The starting design was a 79-residue minibinder with four helices, each of which touched the target, an HPr family phosphocarrier protein from Eubacteriales.

Target sequence: MFNIPITITNQKEIMDVFEIFTKFPHETIMIKNGDIAIDGHSIMGFFSLDINKPVELVLNSEPTESFTNALSKYMVAA

Starting binder sequence: SDEEYRRAYELMAGMPPETLFEIMKLAQAAGYDGSFAQELLSKEEQEELDRLFVADPSLENFKKVLNLLKKLVAEKKAQ

All structures and changes in binding described here were computed, and none was measured in the lab.

The binder sat around a hydrophobic patch formed by the target's I43, M44 and F47, covering it with M12, I23, M24, F53, F62 and V65. Binder D50 hydrogen-bonded to the backbone of target I43 and M44. Along the binder's first helix, D2 lay against target P25, Y5 against T22 and H41, and Y9 against E19. Each variant was compared with the template, meaning the best design up to that point.

With G31A, the binder ended up with far better predicted binding. The glycine, in helix 2, had made no steady contact, and the alanine only grazed target S48. However, binder A27 and Q28 now rested on S48 and A8 on target I43, while binder Y32 and S35 lost their contacts. Alanine favors a helix more than glycine does, so it may have steadied this segment. The variant became the template.

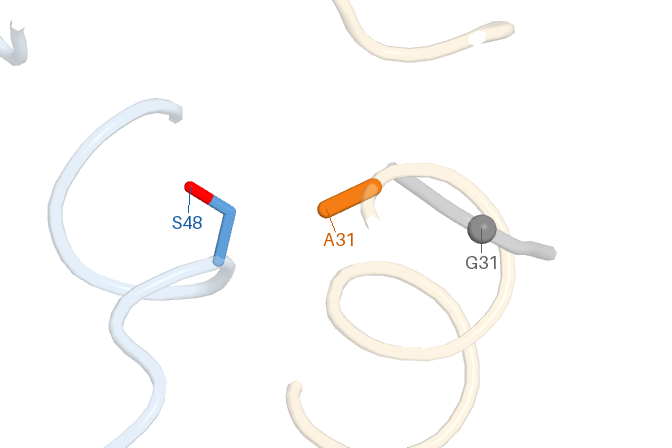
G31A beside target S48, with the old binder laid onto the new pose, the old residue in gray, the new in orange and the target in blue. Only one of the repeated predictions is pictured each time, with dashes for its possible hydrogen bonds; a bond that most other predictions lack is treated as absent in the text.

The D2I/I23Y variant was predicted to bind less tightly than the template. Isoleucine at position 2 still met target P25 but gave up the aspartate's hydrogen bond to H26. In helix 2, tyrosine lay against target F47 as isoleucine had, and elsewhere binder Q38 lost its hydrogen bond to target S42. A larger, more polar side chain may have fitted poorly beside F47, but neither change was tested alone.

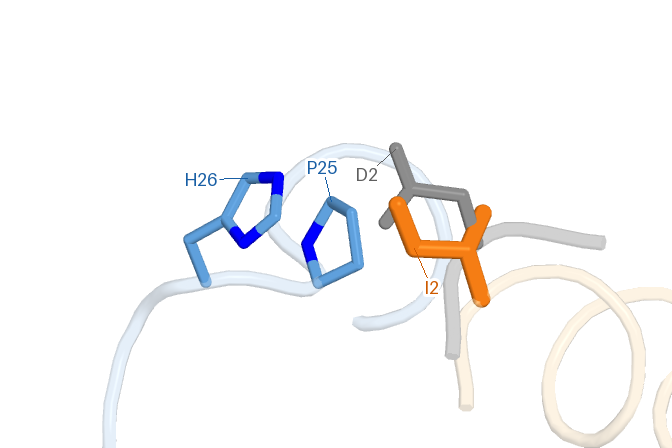
D2I with target P25 and H26.

The E39V/D50F variant's modelled binding fell far below the template's. Loop position 39 only skimmed the target with either residue. In helix 3, phenylalanine touched target I43 and M44 but could not replace the aspartate's hydrogen bonds to their backbone, and binder K43 lost a salt bridge to target D39. A carboxylate suits the exposed backbone amides at the start of a helix, making D50F the likelier cause, though it was not isolated.

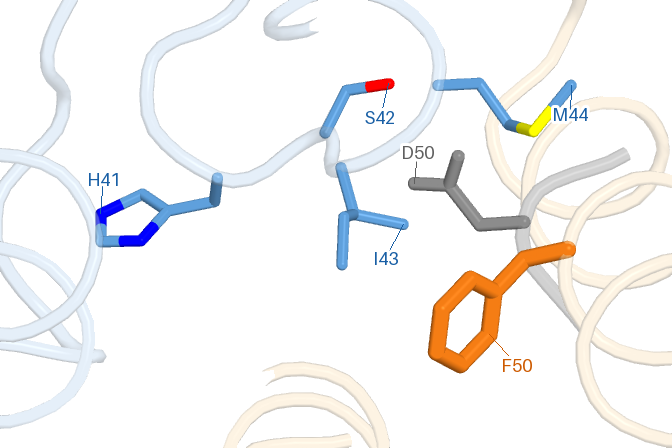
D50F with target H41, S42, I43 and M44.

As for A27W, the binder came out far worse in predicted binding. The alanine in helix 2 had nestled against target F47 and S48. The variant could not be placed reliably on the target, so its contacts were unknown; the indole was probably too large for that space.

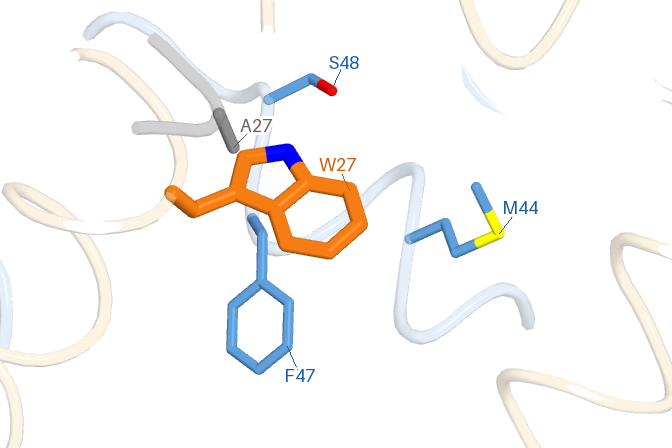
A27W with target M44, F47 and S48.

The A31F variant was expected to hold the target less tightly than the template. Where alanine had brushed target S48, phenylalanine reached target I36, but binder A27 came away from S48 and A8 from I43. Both contacts had arrived with G31A, suggesting that the ring disturbed the seating that alanine allowed.

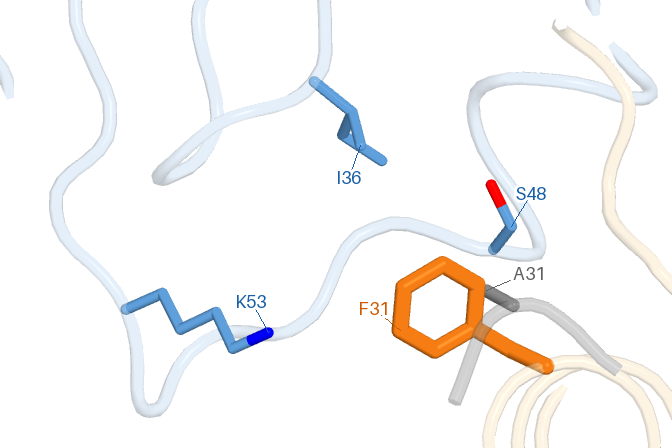
A31F with target I36, S48 and K53.

In computed binding, the A27Y variant underperformed the template by a wide margin. As with tryptophan, no dependable pose emerged, consistent with an aromatic ring having no room where alanine had met target F47 and S48.

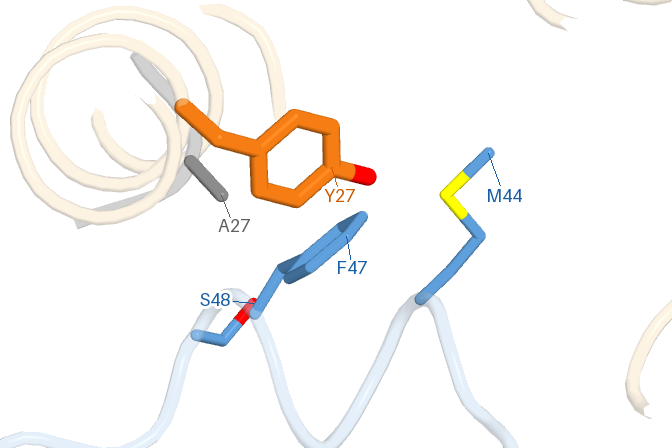
A27Y with target M44, F47 and S48.

With A27V, predicted binding ended up far worse. Valine touched target F47 and S48 just as alanine had, so the contacts did not explain the drop. Even modest extra bulk may have been too much, and valine's branched side chain is also less suited to a helix.

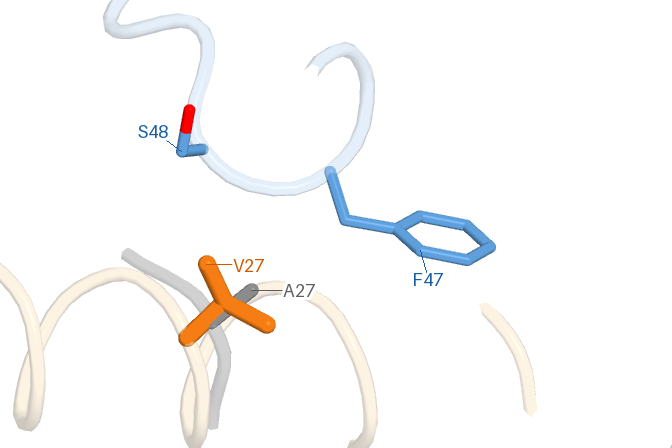
A27V with target F47 and S48.

The D2A variant was predicted to bind more tightly than the template. Alanine stayed on target P25 without the hydrogen bond to H26, and binder R6 gained a salt bridge to target E19. Binder D50 gained packing against target M44 while losing its backbone bond to I43. A small adjustment of helix 1 may have helped. The change was kept, and it suggested that losing the H26 bond had not by itself set back D2I/I23Y.

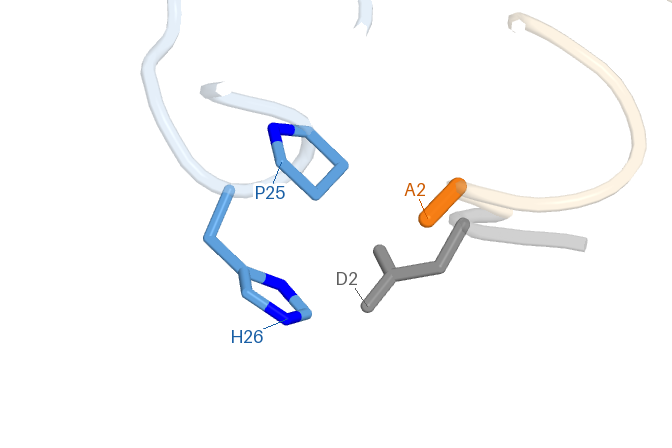
D2A with target P25 and H26.

The Y5R variant's modelled binding trailed far behind the template's. Tyrosine had spanned target T22, P25 and H41. Arginine kept T22 and H41 and bonded to the H41 backbone, but lost P25, while binder A8 left target F18 and D50 lost its bond to S42. New hydrogen bonds elsewhere did not compensate, implying that this surface preferred a flat ring to a flexible, charged chain.

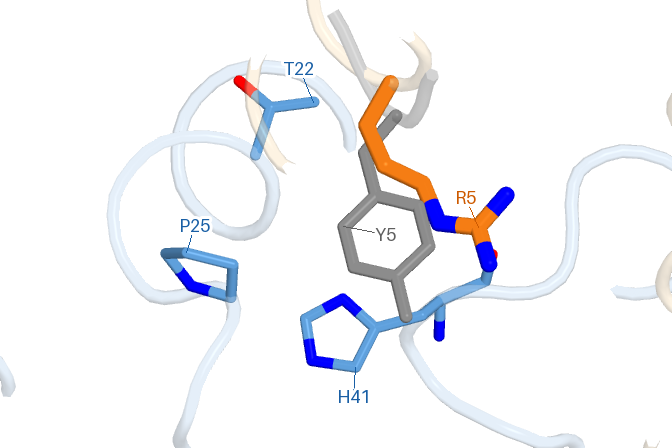
Y5R with target T22, P25 and H41.

As for L69Q, the binder came out better in predicted binding. This helix 4 position had only a glancing contact with target M44 before and after. The one gain was a hydrogen bond from binder Q38 to the backbone of target D39, so any benefit was probably indirect. The change joined the template.

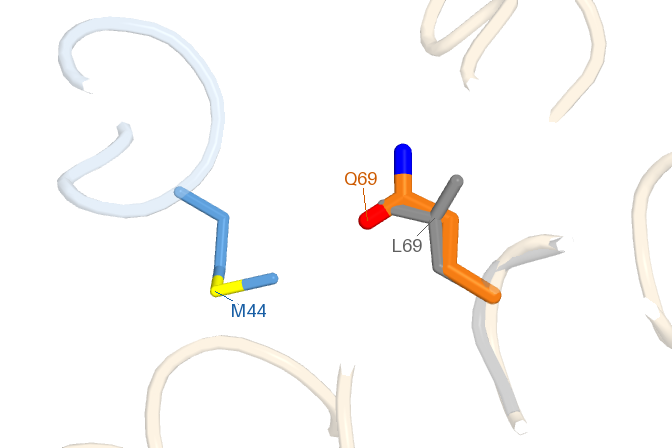
L69Q with target M44.

The F62W variant was computed to bind far less tightly than the template. From helix 4, phenylalanine had covered both target M44 and F47, whereas tryptophan kept only F47. Binder D50 also lost its packing against M44, although Q69 gained some. The larger ring apparently could not fit against both residues at once.

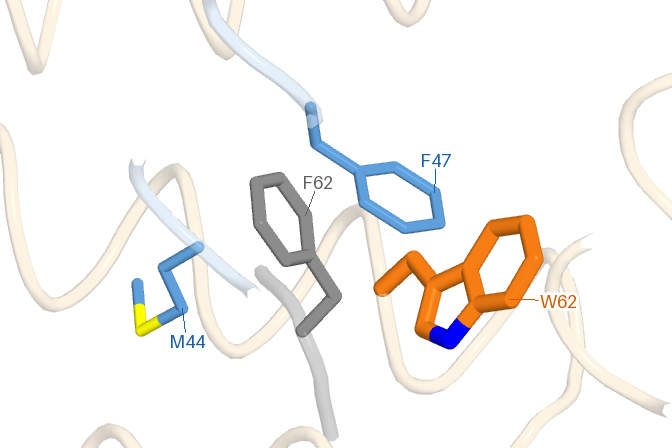
F62W with target M44 and F47.

The Y5E/A27E variant greatly underperformed the template in predicted binding. Glutamate at position 5 hydrogen-bonded to target H41 but, like arginine, lost P25. Glutamate at 27 remained against target F47 and S48, presumably forcing a charge into a cramped site, and binder F36 lost touch with target G45. Either change could have accounted for the drop.

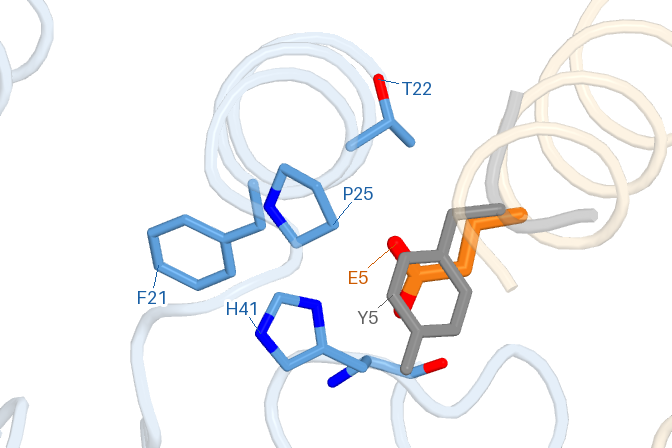
Y5E with target F21, T22, P25 and H41.

With F21T/A27E, the binder ended up far worse in modelled binding. In helix 2, threonine turned a faint contact with target Q11 into a hydrogen bond, while glutamate again sat against F47 and S48. Given the other results at position 27, A27E was the likelier cause, though it was never tried alone.

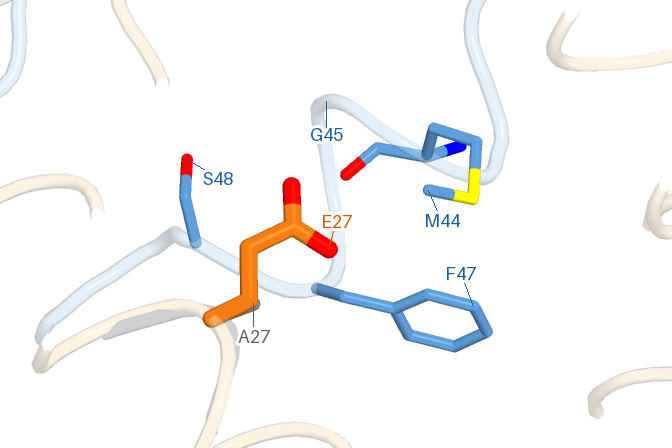
A27E with target M44, G45, F47 and S48.

The L11V/F21S variant was predicted to bind more tightly than the template. Valine in helix 1 just reached target I43, where leucine had made no steady contact, and serine grazed target Q11 as phenylalanine had. Binder M12 gained packing against target I43, and L20 against M15. The smaller side chains may have let these neighbors settle closer. Their effects could not be separated, and both were carried forward.

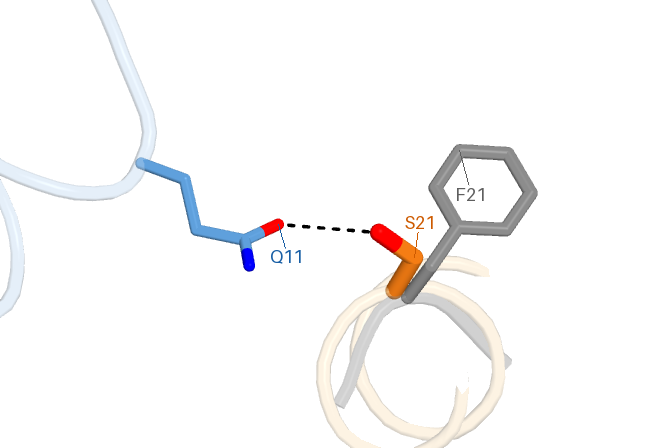
F21S with target Q11.

The L20Y variant's computed binding paralleled the template's. Tyrosine in helix 2 met target Q11, M15 and F47 as leucine had, while binder M12 lost contact with F47. The site seemed to accept a ring without profiting from it, and leucine stayed.

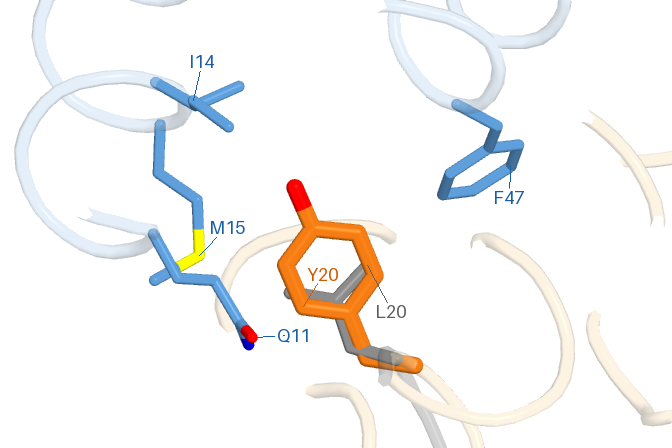
L20Y with target Q11, I14, M15 and F47.

As for V54L, the binder was expected to bind about as well as before. The longer side chain in helix 3 made fuller contact with target I43, perhaps adding little because other binder residues already covered it. The template was unchanged.

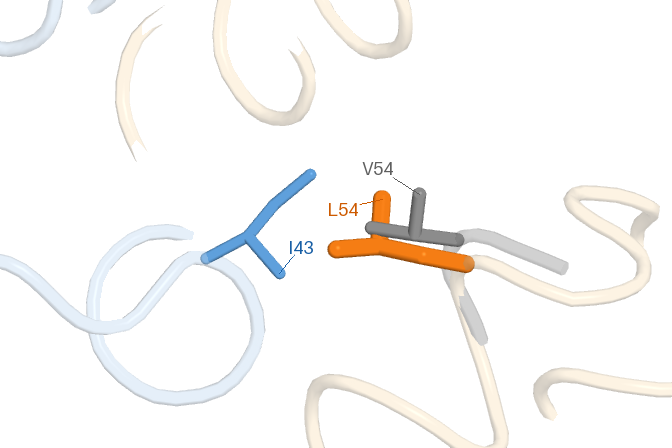
V54L with target I43.

The A13R variant was predicted to bind about as tightly as the template. Alanine and arginine alike only brushed target M15 from helix 1, as would suit a position at the rim, and binder M12 lost its contact with target F47. The change was not kept.

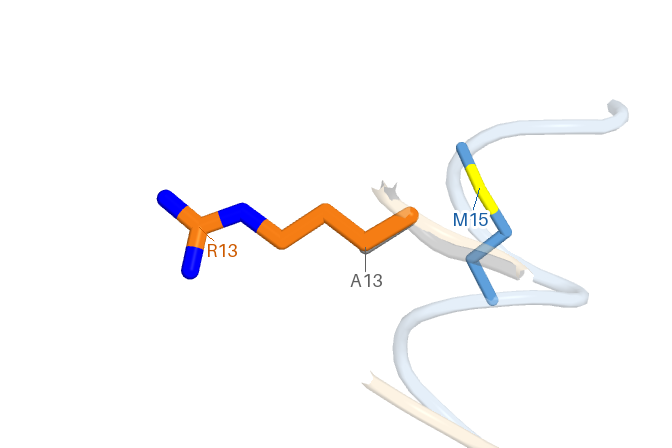
A13R with target M15.

The best design overall was therefore D2A/L11V/F21S/G31A/L69Q, with a confidently modelled interface and far better predicted binding than the start.

Final binder sequence: SAEEYRRAYEVMAGMPPETLSEIMKLAQAAAYDGSFAQELLSKEEQEELDRLFVADPSLENFKKVLNLQKKLVAEKKAQ

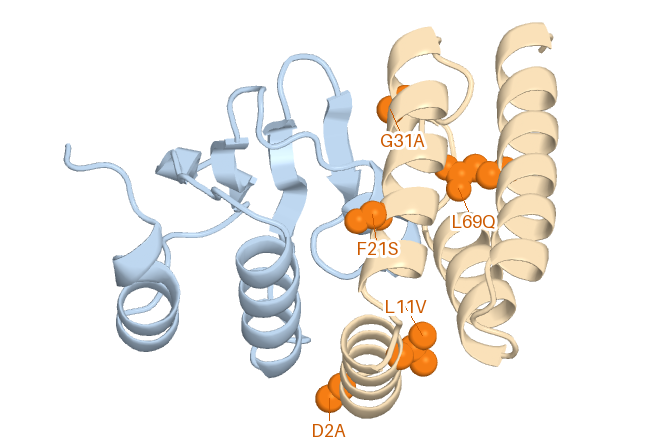
The final complex, with the target in pale blue, the binder in pale orange and the side chains that differ from the start as orange spheres.

The predictions favored a binder that enclosed target I43, M44 and F47 with hydrophobic side chains, here M12, I23, M24, F53, F62 and V65. They favored alanine at 27 against target F47 and S48, alanine at 31, and tyrosine at 5 across target T22, P25 and H41. Aspartate at 50 appeared to anchor the start of the target helix at S42 to M44, while binder R6 and K43 paired with target E19 and D39.

Predicted gains came from modest changes around that core, and positions 13, 20 and 54 tolerated the larger residues tried. The predictions argued against anything larger than alanine at 27, phenylalanine at 31, a charged residue at 5, tryptophan at 62 and, less certainly, tyrosine at 23 or the loss of the carboxylate at 50.